Designing a nanobody against a DUF5659 domain-containing protein

The nanobody covers a patch of helices and loops on its target, a DUF5659 domain-containing protein. Small and nonpolar side chains fill the middle of this surface, with charged ones around the rim. Every structure and outcome described here is a computational prediction, evaluated at the interface and not measured.

Target sequence: MSRDRLHGDLICTEDGYKTCDLYLAAFFATAGCPIKSTTRDAKKVFFLFENNELIEKLKSDYFLRQAKVDALSYADNIKSLKSLCASIIGSRDSHR

Starting nanobody sequence: EVQLVESGGGLVQAGGSLRLSCVASGISISRNAHAWYRQPPGNERDWVATITIDGTYYADSVKGRFTVSRDNAKNTLYLQMNSLEPEDTATYYCWDSRAMIWGQGTLVTVSS

The two are predicted to dock like this:
Amino acid sequence: MSRDRLHGDLICTEDGYKTCDLYLAAFFATAGCPIKSTTRDAKKVFFLFENNELIEKLKSDYFLRQAKVDALSYADNIKSLKSLCASIIGSRDSHR
Amino acid sequence: EVQLVESGGGLVQAGGSLRLSCVASGISISRNAHAWYRQPPGNERDWVATITIDGTYYADSVKGRFTVSRDNAKNTLYLQMNSLEPEDTATYYCWDSRAMIWGQGTLVTVSS
């Protein structure tokens, strides 16, 4: 918990870094951080990433506006994660 | 079908070297971030190394001993492991950021 910093929706837990920020999650995935799991709280989908030296660097790069990724890869991952979020929410909300 | 197949694992003495390969099919690796992870017996997967278009990154425990690289013509990711230690014993997995998939893994055993 000593490294727990609140920046938007990023939360550091014993299991790693958790975020509902789709664009941050897509950045982590594009930069080589696998999604460990997803959870849902109401209409929000949270992405969990393993806590390691890479994600610490990437988090810093992202919020200091120094992040670099392949542009088309990032766009593709945003689309994939949007589809995943819609699937997760839709499976619970189909009776609406 | 997109697949990643790791190979090159085996039994090696401490201080020795191995080179792991990860051959991708159904997807080009040329611009994707790719990572090596390892899972020691009875433990979670740990990050080892990542190659991106902007560079290579290593966990502190392997820095200076391991080198990640790729050969775009062979659509293959490599992990060169030198100065191996018993703590490096694990199943090694490659991961592709575009397809968001894992390979099946290759076992590395480092004996003292």
């Amino acid at each position: 918990m000593s490294r727990d910093r609140l920046h938007g929706d990023l939360i550091c837990t014993e299991d790693g870094y958790k975020t509902c920020d789709l664009y941050l999650a897509a950045f982590f995935a594009t930069a080589g951080c696998p999604i460990k799991s997803t959870t849902r709280d109401a209409k929000k989908v949270f992405f969990l990433f393993e806590n390691n030296e890479l994600i610490e660097k990437l988090k810093s790069d992202y919020f200091l506006r120094q992040a670099k990724v392949d542009a088309l890869s990032y766009a593709d991952n945003i689309k994939s994660l949007k589809s995943l979020c819609a699937s997760i929410i839709g499976s619970r909300d189909s009776h609406r | 079908e997109v697949q990643l197949v790791e190979s090159g694992g085996g039994l090696v003495q401490a201080g020795g070297s191995l080179r792991l390969s990860c051959v991708a099919s159904g997807i080009s690796i040329s611009r994707n971030a790719h990572a090596w992870y390892r899972q020691p017996p009875g433990n979670e997967r740990d990050w080892v190394a990542t190659i991106t278009i902007d560079g290579t990154y290593y966990a502190d425990s392997v820095k200076g001993r391991f080198t990640v690289s790729r050969d775009n013509a062979k659509n293959t990711l490599y992990l060169q492991m030198n100065s191996l230690e018993p703590e490096d014993t694990a199943t090694y997995y490659c991961w592709d950021s575009r397809a968001m998939i894992w390979g099946q893994g290759t076992l590395v055993t480092v004996s003292s």

Numbering runs sequentially along each chain and follows no antibody scheme. Substitutions are always in the binder, either in its three binding loops (CDR1, CDR2 and CDR3) or in the supporting framework. Each design is built from and compared with the working design, the best so far.

We begin with p.Ala33Ile/p.Ala35Leu/p.Trp95Leu. In CDR1, Ala33 rests against target Ala31, and Ala35 grazes target Gly32; in CDR3, Trp95 lies across target Gly32, Cys33 and Pro34. The design is predicted to bind far worse, and no reliable pose emerges. Enlarging the alanines may crowd the interface, while leucine lacks tryptophan's broad face, but these effects cannot be separated.

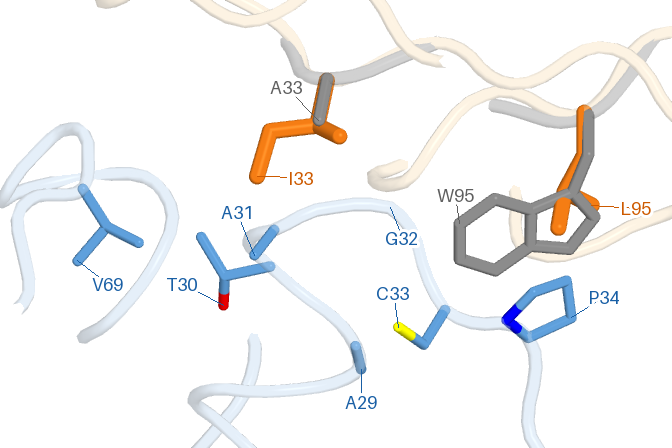
p.Ala33Ile and p.Trp95Leu are overlaid on the earlier pose near target Ala31, Gly32, Cys33 and Pro34, with old side chains gray, new ones orange and target residues blue. Each close-up shows one of several predicted models, with close polar atoms joined by dashes; the discussion ignores those that don't recur across predictions.

In CDR2, p.Tyr57Leu replaces a ring that contacts target Leu54 and Lys57. The substitution is predicted to be harmless, but it brings no gain and is not kept. Leucine only brushes target Leu54, which suggests that the tyrosine's contacts contribute little.

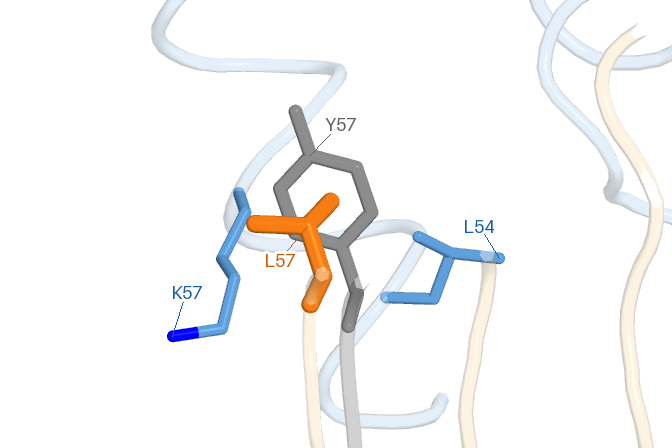
p.Tyr57Leu is shown beside target Leu54 and Lys57.

The pair p.Ala33His/p.Met100Phe alters the alanine against target Ala31 and a CDR3 methionine that meets target Asn77 and Leu81. It is predicted to impair binding severely, leaving the binder's placement uncertain. Both new side chains are rigid rings, and either might fit poorly where a methyl group or a flexible chain sat.

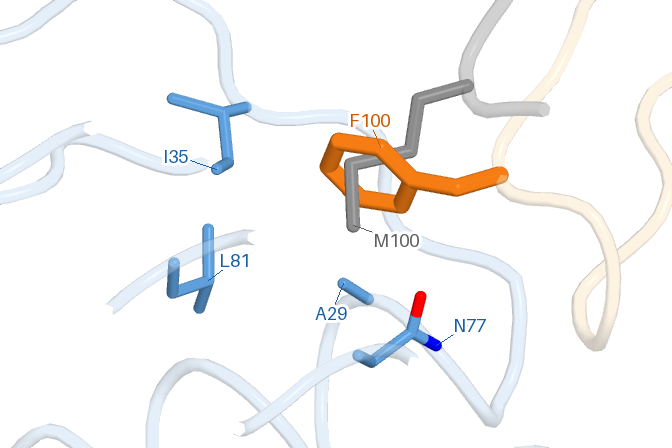
p.Met100Phe is shown with target Ala29, Ile35, Asn77 and Leu81.

With p.Ser97Thr, a methyl group is added to a CDR3 serine that nestles against target Thr30 and hydrogen-bonds through its backbone to target Asn77. This is expected to reduce affinity sharply. No dependable pose is found. Since threonine keeps the hydroxyl, the likely problem is a lack of room for its branch.

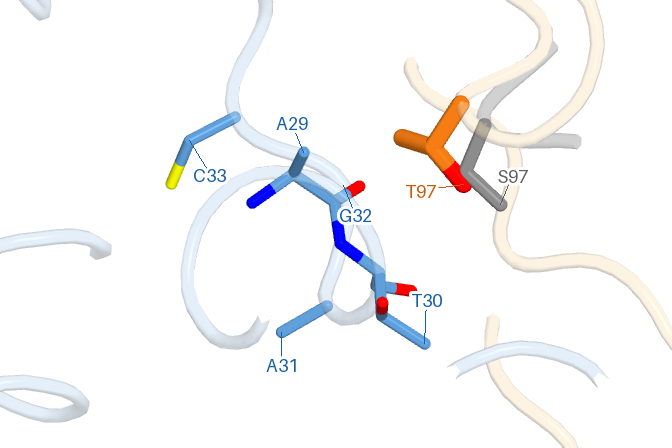
p.Ser97Thr is overlaid on the earlier pose near target Ala29, Thr30 and Ala31.

Back in CDR2, p.Asp54Leu removes an acidic side chain lying against target Lys68. The design is predicted to bind worse. Leucine keeps that contact and also reaches target Val69, so the contacts do not explain the loss. More nonpolar contact here is apparently not enough by itself.

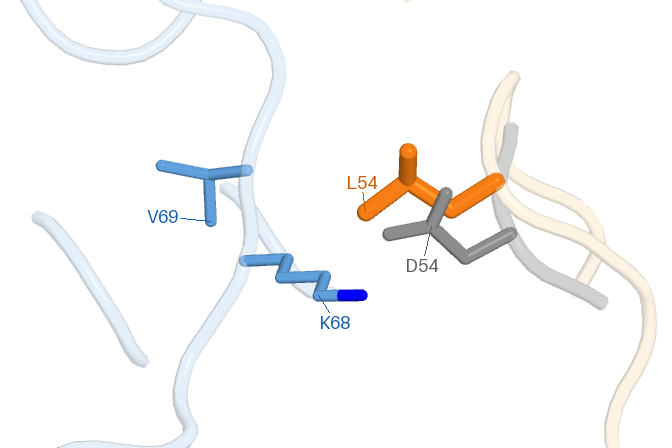
p.Asp54Leu is shown next to target Lys68 and Val69.

The combination p.Ala33Gly/p.Ile53Leu/p.Asp54Phe changes the residues touching target Ala31, target Val69 and Asp70, and target Lys68, respectively. Together they are predicted to weaken binding. Gly33 forms a main-chain hydrogen bond with target Thr30, Leu53 has no lasting contact, and Phe54 rests on target Lys68. Glycine gives up alanine's packing and may loosen CDR1, though its share of the loss is unknown.

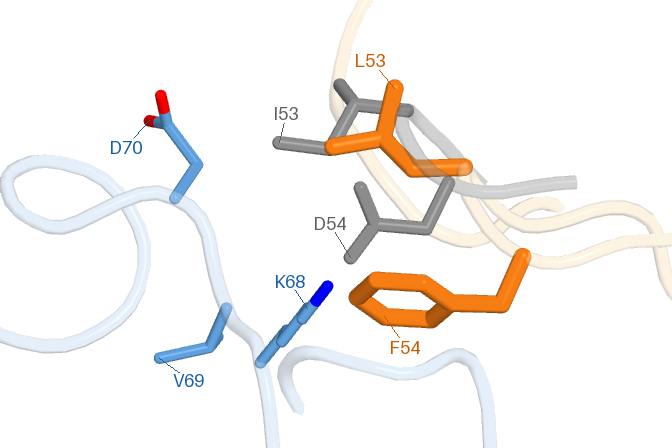
p.Asp54Phe and p.Ile53Leu are shown with target Lys68, Val69 and Asp70.

Next, p.Ser97Asn puts an amide in place of the serine that meets target Thr30 and Asn77. The substitution is predicted to be very harmful, and the complex cannot be modelled with confidence. Two different polar replacements have now fared badly, pointing to size as the likely limit.

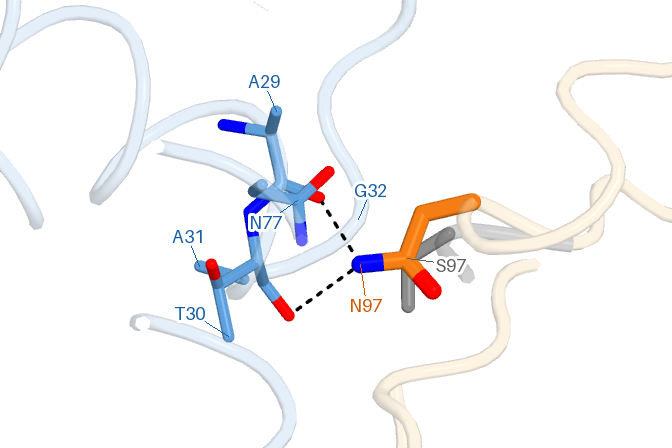
p.Ser97Asn is shown among target Ala29, Thr30, Ala31 and Asn77.

In p.Ser30Ala/p.Ile53Pro/p.Asp54Phe, the CDR1 serine has no regular partner, Ile53 touches target Val69 and Asp70, and Asp54 touches target Lys68. The set is predicted to improve binding and becomes the working design. Neither Ala30 nor Pro53 holds a consistent contact, but Phe54 now covers both target Lys68 and Val69. Proline restricts the backbone and may position the ring against these aliphatic side chains. Phe54 also appeared in a losing design, so the credit belongs to the combination.

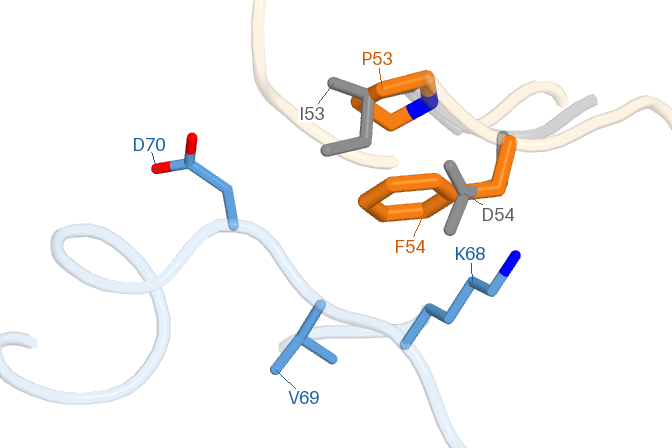
p.Asp54Phe and p.Ile53Pro are shown beside target Lys68, Val69 and Asp70.

Three isoleucines enter CDR2 with p.Phe54Ile/p.Tyr57Ile/p.Ala59Ile. Beforehand, Phe54 contacts target Lys68 and Val69, Tyr57 contacts target Leu54 and Lys57, and Ala59 skims target Glu53. Binding is predicted to be much worse. Ile54 adds target Asp70 to its partners, while Ile57 and Ile59 make only glancing contact. Some contacts form elsewhere, but Ala33 leaves target Ala31, and framework Trp47 and Asp60 lose their packing and hydrogen bond, respectively, with target Glu53. The branched side chains may shift how the binder sits.

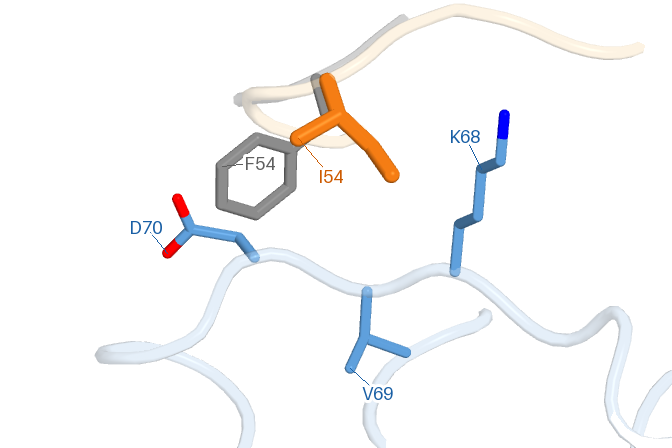
p.Phe54Ile is shown near target Lys68, Val69 and Asp70, with the old binder overlaid on the new pose.

The design p.Ala33Trp/p.Ser97Thr/p.Met100Thr involves Ala33 against target Ala31, Met100 against target Asn77, and Ser97, which here hydrogen-bonds to both target Asn77 and the backbone of target Thr30. It is predicted to weaken binding greatly and yields no trustworthy pose. Thr97 was already unfavorable alone, so the result says little about the other two substitutions.

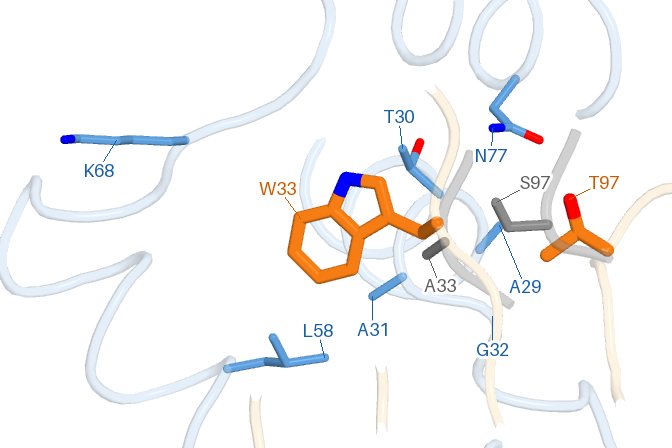
p.Ala33Trp and p.Ser97Thr are shown with target Thr30, Ala31, Lys68 and Asn77.

For p.Ala33His/p.Ala59Asn/p.Met100Phe, the old residues touch target Ala31, Glu53 (lightly) and Asn77, respectively. A large drop in affinity is expected, and the pose is again unresolved. The His33 and Phe100 pairing probably remains the obstacle, and Asn59 does not rescue it.

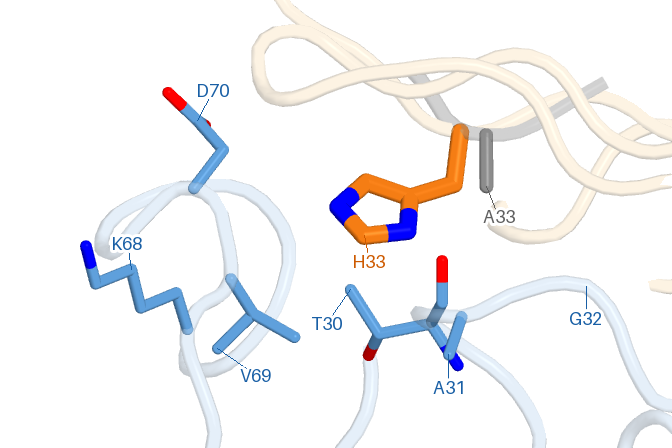
p.Ala33His is shown near target Thr30, Ala31, Val69 and Asp70.

The single substitution p.His34Leu changes a CDR1 residue with no persistent target contact. It is predicted to strengthen binding and joins the working design. Leucine stays clear of the target too, so contacts cannot account for the gain. It may pack better within the nanobody and steady the loop carrying Ala33.

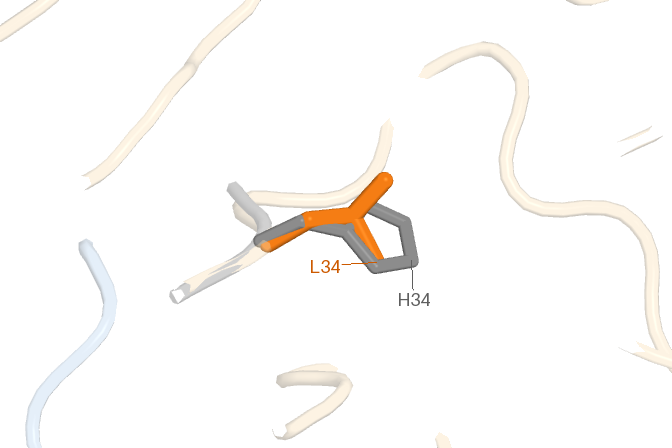
p.His34Leu is shown with no target residue close enough to draw.

All three loops change in p.Ala33His/p.Tyr57Lys/p.Ser97Asn, at residues now touching target Ala31, Lys57 and Thr30, respectively. The design is predicted to bind much worse. Yet His33 contacts target Thr30, Ala31 and Val69 and hydrogen-bonds to the backbone of target Asp70. Binder Lys57 forms a salt bridge with target Asp61, and Asn97 hydrogen-bonds to the backbone of target Thr30. These additions may come at the cost of crowding, and binder Lys63 now lies near the like charge of target Lys57.

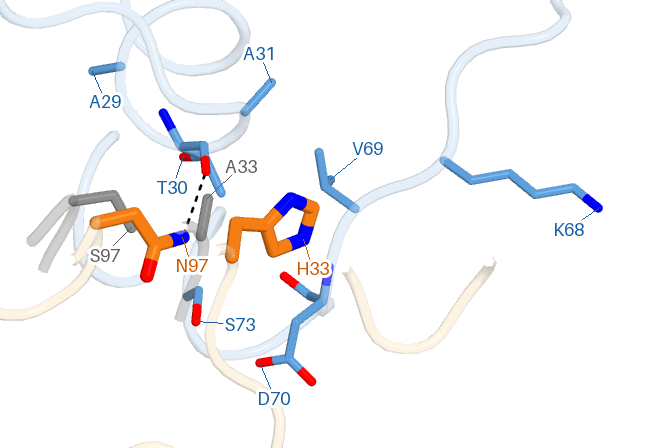
p.Ala33His and p.Ser97Asn are shown with target Thr30, Ala31, Val69 and Asp70.

With p.Tyr57Met, a flexible chain replaces the ring resting on target Lys57. Predicted binding is essentially unchanged, and tyrosine stays. Methionine reaches target Leu54 as well as Lys57, and framework Tyr37 gains a hydrogen bond to the backbone of target Gly32. As with leucine, the position seems tolerant but offers little to gain.

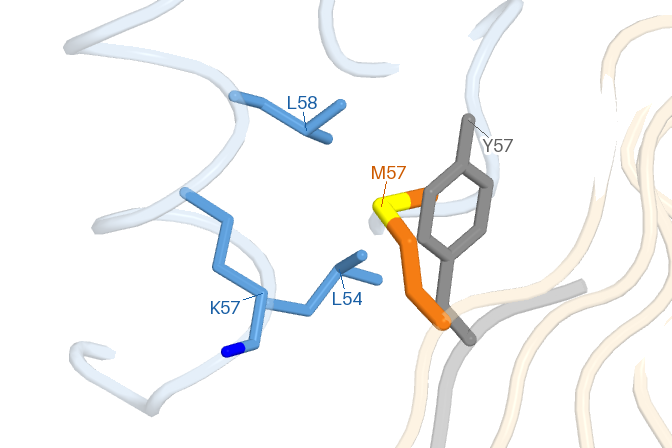
p.Tyr57Met is shown with target Leu54, Lys57 and Leu58.

The pair p.Asn32His/p.Thr52Asn changes a CDR1 residue that brushes target Ser73 and a CDR2 residue that brushes target Ala31. It is expected to enhance affinity and is carried forward. His32 remains a marginal contact, whereas binder Asn52 hydrogen-bonds to the backbone of target Ala31, and Arg98 in CDR3 comes to rest on target Asp76. The amide plausibly reaches a backbone group that threonine could not, although neither substitution is tested alone.

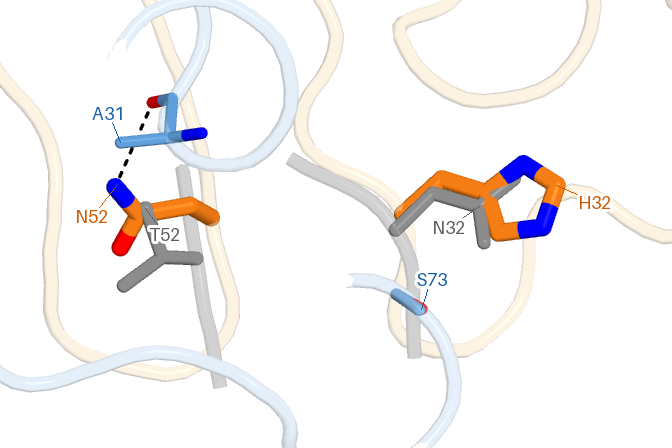
p.Thr52Asn and p.Asn32His are shown with target Ala31 and Ser73.

In p.Ala33Trp/p.Pro53His/p.Ser97Leu, larger side chains replace Ala33 against target Ala31, Pro53 at the fringe of target Asp70, and Ser97 against target Thr30 and Asn77. This is predicted to impair binding heavily. The binder adopts a different pose, with Trp33 on target Ile35 and Leu84, Leu97 on target Ser80 and Leu81, and His53 without a stable partner. The original fit probably cannot accommodate so much bulk.

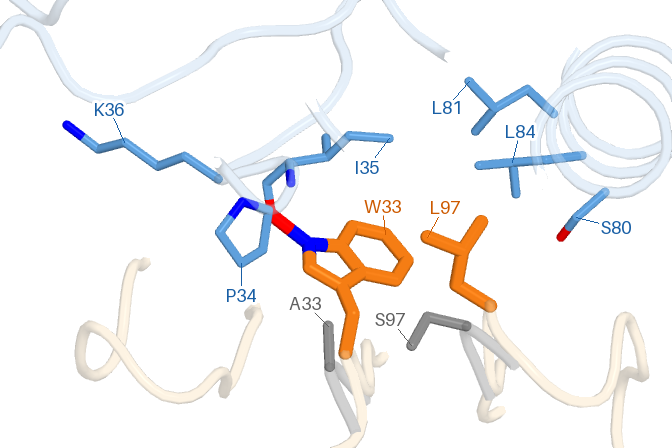
p.Ser97Leu and p.Ala33Trp are shown near target Ile35, Ser80, Leu81 and Leu84, with the old binder overlaid on the new pose.

The best design overall is p.Ser30Ala/p.Asn32His/p.His34Leu/p.Thr52Asn/p.Ile53Pro/p.Asp54Phe. It is predicted to bind far better than the starting nanobody, with a confidently modelled interface.

Final nanobody sequence: EVQLVESGGGLVQAGGSLRLSCVASGISIARHALAWYRQPPGNERDWVATINPFGTYYADSVKGRFTVSRDNAKNTLYLQMNSLEPEDTATYYCWDSRAMIWGQGTLVTVSS

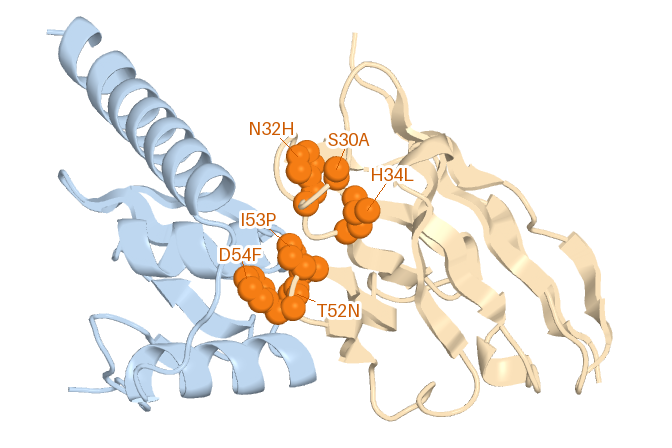
The final complex is shown with the target pale blue, the binder pale orange and side chains that differ from the start as orange spheres.

The predictions favor a close fit over target Ala29 to Pro34, with small side chains facing target Thr30 and Ala31. Binder Ser97 has the clearest support, since both single replacements are predicted to be very harmful. Every design changing Ala33 also fares worse, though none changes it alone. In the final model, binder Trp95, Tyr37 and Trp102 supply aromatic faces around target Pro34, Trp47 and Thr50 cover target Leu54, and Met100 meets target Asn77 and Leu81. At the rim, binder Arg31, Arg98 and Glu44 pair with the opposite charges of target Asp70, Asp76 and Lys36. These roles rest mostly on the modelled contacts.

Around that core, the predictions favor leucine at binder position 34, an Asn52 amide reaching the target backbone (alongside His32), and a Phe54 ring over target Lys68 and Val69 (alongside Pro53 and Ala30). Binder position 57 accepts tyrosine, leucine or methionine about equally. They disfavor added bulk at binder positions 33 and 97, several branched residues at once in CDR2, and new contacts that come at the expense of the central fit.